User: The target is a histidine kinase from Flavobacteriaceae, possibly just one domain.

Target sequence: METPNLNYINDLSGDNQEFKNKLIGILKRELPLEVELYENELKNGDYIQAALAVHKLKHKVSILGLEKSYYIASDYEDNLKEKSLVLKEDFENLLKAMQEFVIQL

Starting nanobody, numbered sequentially: EVQLVESGGGLVQAGGSLRLFCAASGFTFELALMAWLRQAPGKRREWVALILGTGSTAYADSVKDRFTISRDNAKNTVSLQMNSLKPEDTAIYFCARLDIRGRSLWGQGTQVTVSS

Predicted structure:
Amino acid sequence: METPNLNYINDLSGDNQEFKNKLIGILKRELPLEVELYENELKNGDYIQAALAVHKLKHKVSILGLEKSYYIASDYEDNLKEKSLVLKEDFENLLKAMQEFVIQL
Amino acid sequence: EVQLVESGGGLVQAGGSLRLFCAASGFTFELALMAWLRQAPGKRREWVALILGTGSTAYADSVKDRFTISRDNAKNTVSLQMNSLKPEDTAIYFCARLDIRGRSLWGQGTQVTVSS
Repeated sequence: METPNLNYINDLSGDNQEFKNKLIGILKRELPLEVELYENELKNGDYIQAALAVHKLKHKVSILGLEKSYYIASDYEDNLKEKSLVLKEDFENLLKAMQEFVIQL
Repeated sequence: EVQLVESGGGLVQAGGSLRLFCAASGFTFELALMAWLRQAPGKRREWVALILGTGSTAYADSVKDRFTISRDNAKNTVSLQMNSLKPEDTAIYFCARLDIRGRSLWGQGTQVTVSS
């Protein structure tokens, strides 16, 4: 099972703690807001806007080293553009894992 | 083929400005985290600035308020505007990206020399 991790952040930052901390700070600030945006657009039934919100969240999926889950998110984004909720549960479980991981950083 | 090509370096007097460019090809640029790093002679490579695919930025304290990172997703470019340059900014500047597939990629670098 693929889990969020700092492998990509560490690879880019090397031993530069300032860079790593600033990037983590951005993730802590932005991820909850982007999840809220996604949830609101889906609740409002605006599937195109929900897909755009998923697109933004894919940036965080990739930064958190979720290589395989990125494509699940990408497929869900495409499904939403066609008014399909296939992969919704998988994507929302992914978001929960990401938020839990980022809180503990 | 995935490539990062830096340009825009050169010789400039202290207090001057330069703009560096990084042209990216062969990957999904809009989702990539991009950064500028630099390496002065005899020193380790150090982080300068980063920009996320969403446009969020962060800077090393040593360059904050003097340097500005930006990206143009339509042109697949990252830029670094460097103002108020100091001799200590002299270095080879490298563009870097984090690949979704877990590979970091670095360009060959562009030399910036700041004379007093």

Model: All structures and binding effects here are predictions, not experimental measurements.

User: Would Ser56Arg with Asp99Met tighten or loosen the grip on the target?

Model: Loosen it greatly, by prediction. In CDR2, Ser56 hydrogen-bonds to target Glu30. Arginine makes a salt bridge there but approaches target Arg29, so repulsion may offset the gain. CDR3 position 99 only grazes the target either way.

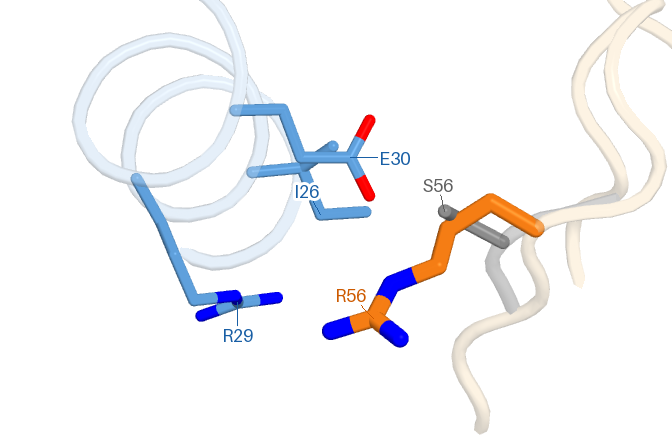
Ser56Arg near target Ile26, Arg29 and Glu30, with the old side chain gray, the new orange and target residues blue. Here and below, any dashes link polar atoms that lie close in one sampled model; a bond that most other predictions lack is treated as absent in the text.

User: With Leu31Phe, Ile100Leu and Arg103Asn, does the binder become less sticky?

Model: No, it is predicted to be about equally sticky, so the incumbent stays. In CDR1, Phe31 keeps leucine's contacts and adds target Lys58. In CDR3, Leu100 trades target Tyr8 and Tyr70 for Ser62 and Glu67, while Asn103 makes no lasting contact.

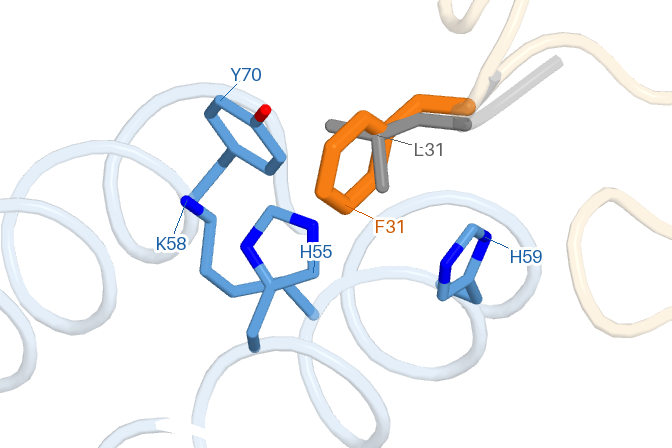
Leu31Phe beside target His55, Lys58, His59 and Tyr70.

User: How does Leu31His with Ile100Thr look for binding?

Model: Poor; predicted binding deteriorates. His31 hydrogen-bonds to target His55 and His59, but both new residues lose target Tyr70. Polar side chains may replace that hydrophobic packing poorly.

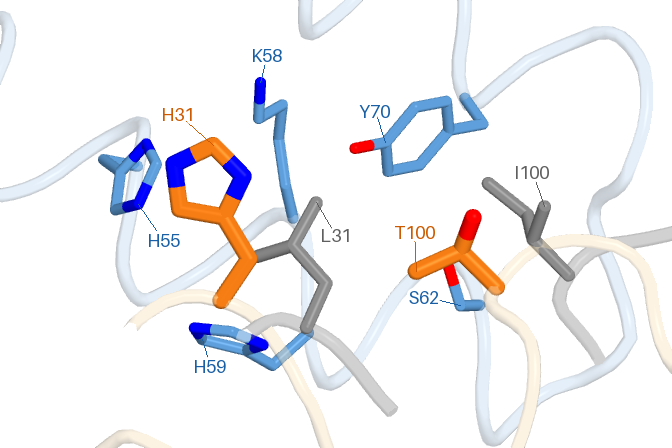
Leu31His and Ile100Thr with target His55, His59, Ser62 and Tyr70.

User: Would Ser104Thr tighten or loosen the grip?

Model: Likely neither, so the incumbent stands. This CDR3 residue loses its backbone hydrogen bond to target Asp11, but threonine's hydroxyl preserves the side-chain bond.

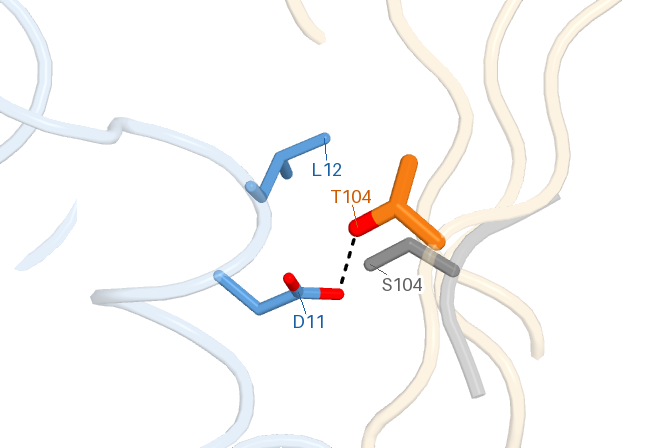
Ser104Thr beside target Asp11 and Leu12.

User: Do Glu30His, Leu52Trp and Arg101His make the binder less sticky?

Model: Yes, far less in the prediction, and no reliable bound arrangement emerges. Originally, CDR1's Glu30 hydrogen-bonds to target His55, CDR2's Leu52 rests against target Ile26 and Ile63, and CDR3's Arg101 hardly engages. Tryptophan may crowd that hydrophobic site, but the cause is uncertain.

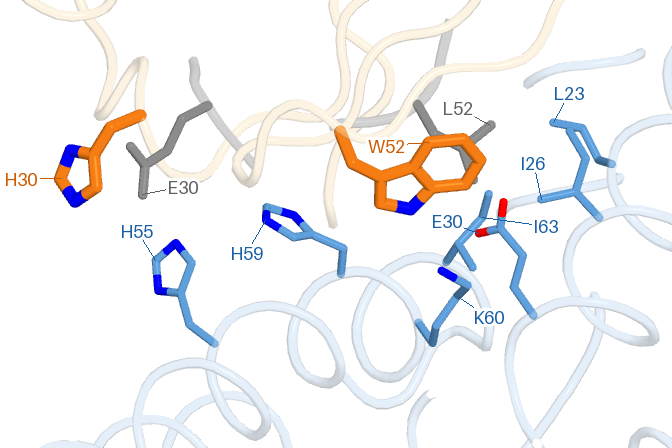
Leu52Trp and Glu30His with target Ile26, His55, His59 and Ile63.

User: How does Glu30Lys with Ile100Val look?

Model: Poor; modelled binding weakens. Lys30 gives up glutamate's hydrogen bond to target His55, plausibly because lysine cannot accept one. Val100 keeps target Tyr70 but loses the backbone bond to target Tyr8.

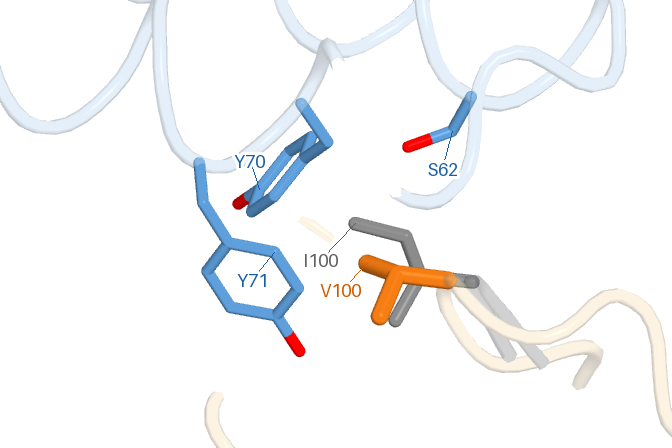
Ile100Val near target Ser62, Tyr70 and Tyr71.

User: Would Gly53Ala, Arg101Asn and Gly102Asp tighten or loosen the grip?

Model: Loosen it, the prediction says. Ala53 in CDR2 gains target His59, and Asn101 gains target Tyr70 and Tyr71. However, Asp102 in CDR3 loses glycine's backbone bond to target Glu67, perhaps because the two acids repel.

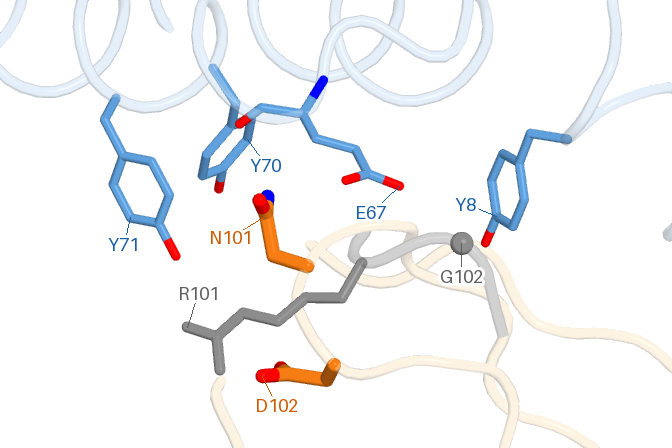
Arg101Asn and Gly102Asp with target Tyr8, Glu67, Tyr70 and Tyr71.

User: With Leu31His and Leu33Val, does the binder become less sticky?

Model: Yes, as modelled. His31 swaps leucine's packing for a hydrogen bond to target Tyr70. Also in CDR1, Val33 keeps target Ile63 and gains Tyr8 but loses Leu12 and Leu23, suggesting it is too short for that hydrophobic patch.

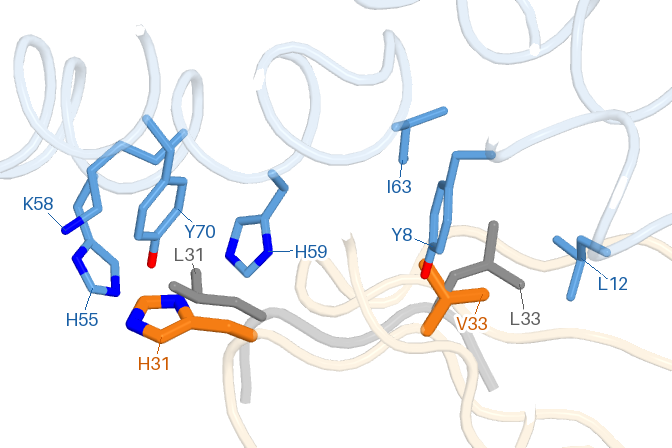
Leu31His and Leu33Val with target Tyr8, Leu12, Ile63 and Tyr70.

User: How does Ala32Pro look for binding?

Model: Promising: predicted binding improves, making this the incumbent. Ala32 in CDR1 has no stable contact, whereas proline nestles against target His59 and Ile63. Its ring may both fill space and stiffen the loop. Binder Leu31 loses contacts, while binder Thr54 gains a hydrogen bond to target Glu30.

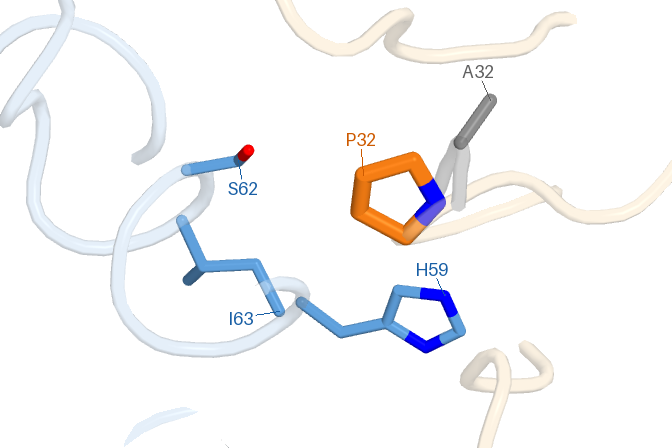
Ala32Pro beside target His59, Ser62 and Ile63.

User: Would Gly53Tyr with Ile100Leu tighten or loosen the grip?

Model: Tighten it, by prediction, and both edits join the incumbent. Where glycine only brushes target His59, Tyr53 lies against target Lys56, His59 and Ile63 and hydrogen-bonds to Glu34 and Lys60, apparently filling vacant space. Leu100 keeps target Tyr70, adding His59 and a backbone bond to Ser62.

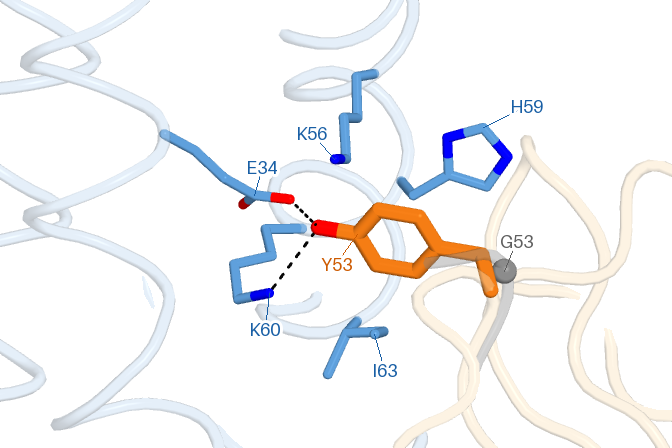
Gly53Tyr among target Glu34, Lys56, His59, Lys60 and Ile63.

User: Does Arg101Pro make the binder less sticky?

Model: Yes, predicted binding falls, so the incumbent stays. Proline touches target Glu67 but forfeits arginine's hydrogen bond to target Tyr71. Binder Leu100 also leaves target His59, suggesting the loop shifts.

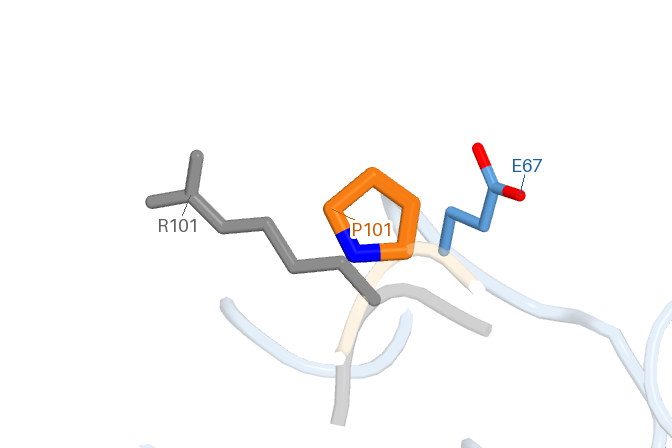
Arg101Pro near target Glu67, with the old binder overlaid on the new pose.

User: How does Pro32Ala with Tyr53Gly look?

Model: Very poor; predicted binding drops sharply. These reversions remove both rings from around target His59, along with the hydrogen bonds to target Glu34 and Lys60. Leu100 remains, so it seems unable to sustain the gains alone.

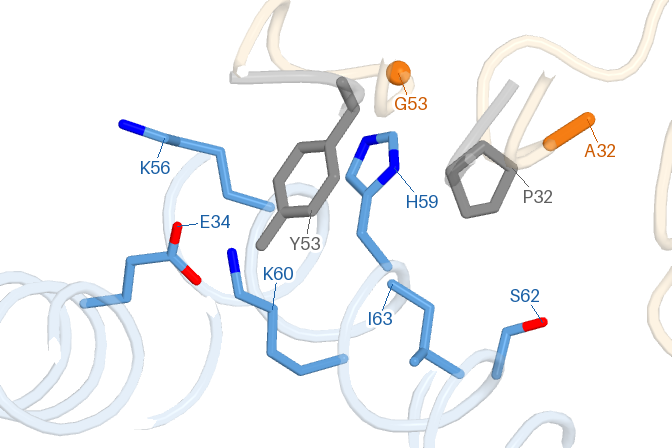
Tyr53Gly and Pro32Ala with target Glu34, His59, Lys60 and Ile63.

User: Would Leu31Tyr, Arg101Pro and Ser104Leu tighten or loosen the grip?

Model: Tighten it, as modelled, and all three enter the incumbent. Leu104 settles against target Asp11 and Leu12, where serine no longer holds a contact. Pro101 now meets target Tyr70 and Tyr71, with a backbone bond to Ser62. Tyr31, like leucine, merely skims target His59. Since Arg101Pro alone fares worse, its effect seems to depend on the accompanying edits.

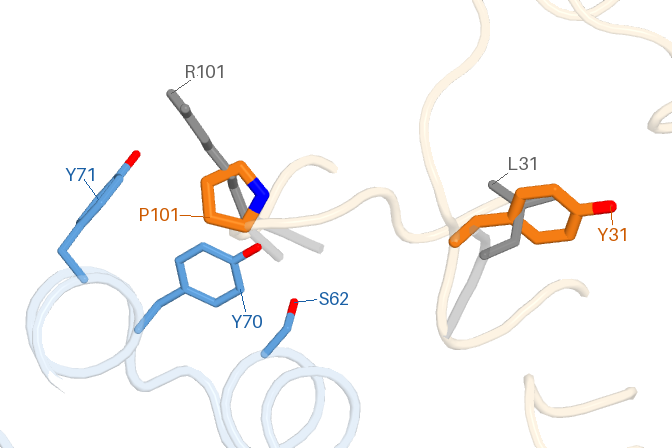
Arg101Pro and Leu31Tyr with target Ser62, Tyr70 and Tyr71.

User: With Glu30Tyr, Arg103His and Leu104Phe, does the binder become less sticky?

Model: Yes, it is expected to. Tyr30 loses glutamate's hydrogen bonds to target His55 and His59, a plausible cost. Phe104 keeps target Leu12 but drops Asp11, and position 103 hardly engages either way.

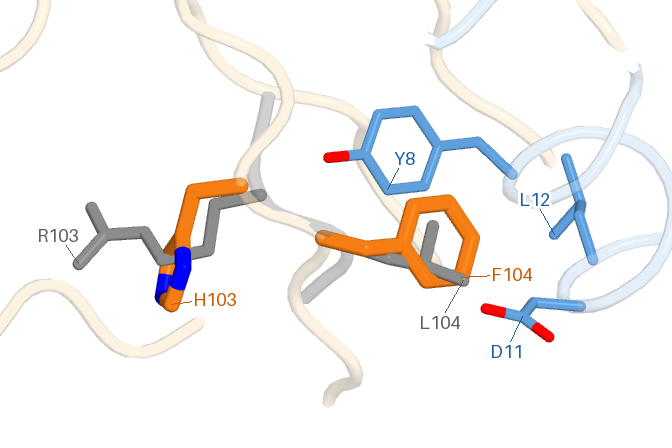
Leu104Phe and Arg103His near target Tyr8, Asp11 and Leu12.

User: How does Leu98Phe with Leu100Gly look?

Model: Poor; computed binding declines. In CDR3, Phe98 adds target Leu12 to leucine's Tyr8 and Ile63. Gly100, however, has no side chain to cover target His59 and Tyr70, and may let the loop flex.

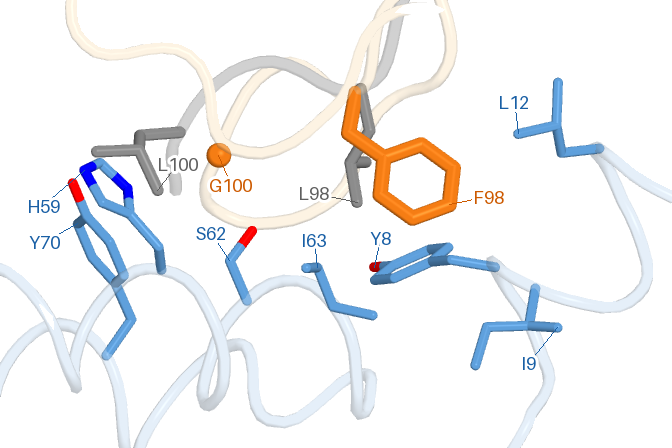
Leu98Phe and Leu100Gly with target Tyr8, Leu12, His59, Ile63 and Tyr70.

User: Would Pro32Gln with Ser56Lys tighten or loosen the grip?

Model: Loosen it greatly, by prediction, leaving no trustworthy complex to inspect. The edits remove the proline against target His59 and Ile63 and the serine bonded to target Glu30. Like arginine earlier, lysine might be repelled by target Arg29, though neither is tested alone.

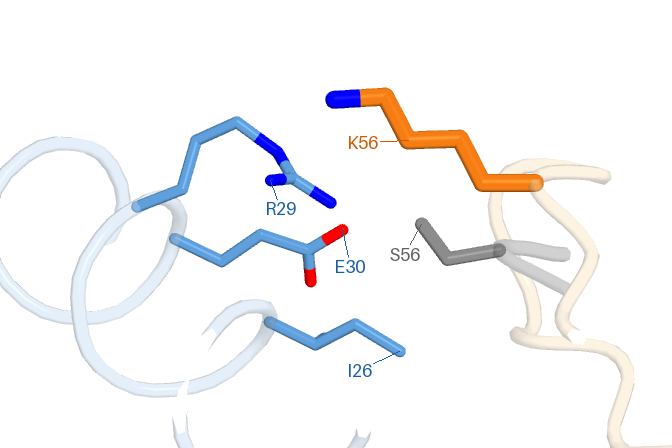
Ser56Lys near target Ile26, Arg29 and Glu30.

User: Do Tyr31Gly and Leu98Pro make the binder less sticky?

Model: Yes, according to the prediction. Position 31 stays peripheral, but Pro98 loses target Ile63 and scarcely reaches Tyr8. Binder Leu100 also leaves target His59, so proline may distort CDR3 here.

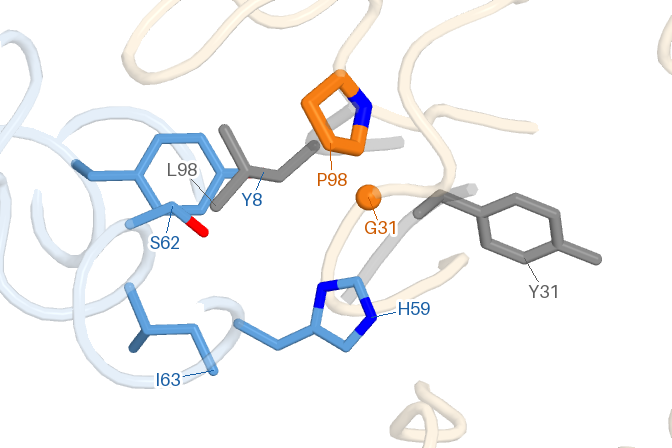
Leu98Pro and Tyr31Gly with target Tyr8, His59, Ser62 and Ile63.

User: How does Tyr53Trp look for binding?

Model: Unremarkable, with predicted binding about unchanged and the incumbent retained. Tryptophan loses the hydrogen bonds to target Glu34 and Lys60 but lies against His55, Lys56 and His59. Broad aromatic contact apparently compensates.

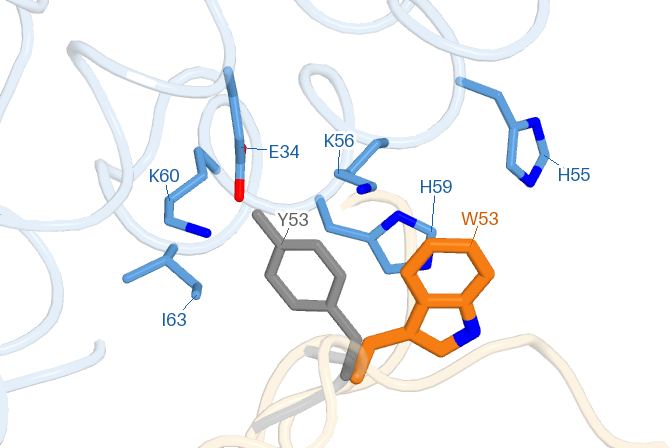
Tyr53Trp among target Glu34, His55, Lys56, His59 and Lys60.

User: Would Leu98Tyr with Leu100Phe tighten or loosen the grip?

Model: Loosen it, as modelled. Tyr98 gains a hydrogen bond to target Asp11 but loses Ile63, and Phe100 trades target His59 for Ser62 and Glu67. The larger rings may displace binder Pro101, which loses target Ser62, Tyr70 and Tyr71.

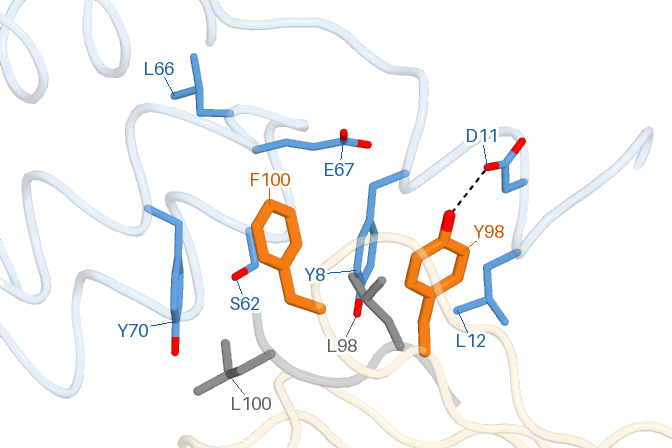
Leu100Phe and Leu98Tyr with target Tyr8, Asp11, Ser62, Glu67 and Tyr70.

User: Which design is best overall, and what does this target want?

Model: The best carries Leu31Tyr, Ala32Pro, Gly53Tyr, Ile100Leu, Arg101Pro and Ser104Leu. It is predicted to bind far better than the start, with a confidently modelled interface.

Final sequence: EVQLVESGGGLVQAGGSLRLFCAASGFTFEYPLMAWLRQAPGKRREWVALILYTGSTAYADSVKDRFTISRDNAKNTVSLQMNSLKPEDTAIYFCARLDLPGRLLWGQGTQVTVSS

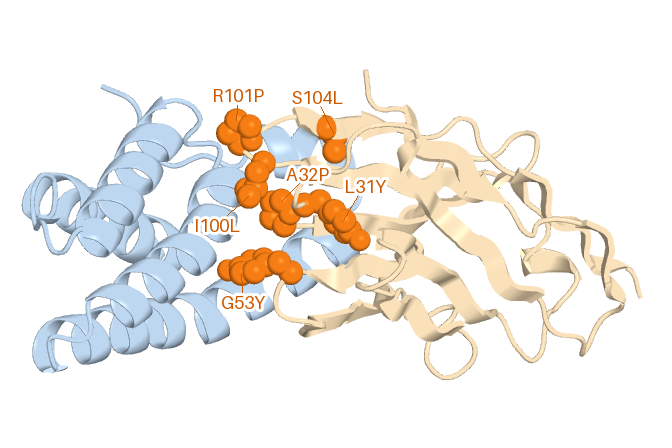
The final complex, with the target pale blue, the binder pale orange and changed side chains as orange spheres.

The predictions favor rings around target His59: proline at binder position 32, the only gain traced to a single edit, and tyrosine or tryptophan at 53. They favor leucines at 33, 52, 98, 100 and 104, covering a largely hydrophobic surface that includes target Tyr8, Leu12, Leu23, Ile26, Ile63 and Tyr70. Binder Glu30 suits the target's histidines, and small, polar Ser56 suits target Glu30. Binder Trp47, Leu50 and Asp61 hold the region around target Phe19 and Lys22, though no trial varies them.

The predictions disfavor proline at 101 without its accompanying edits. They also caution against long positive side chains at 56, replacing binder Glu30, glycine at 100, and proline or aromatics at 98, although each of these appears only in combined edits.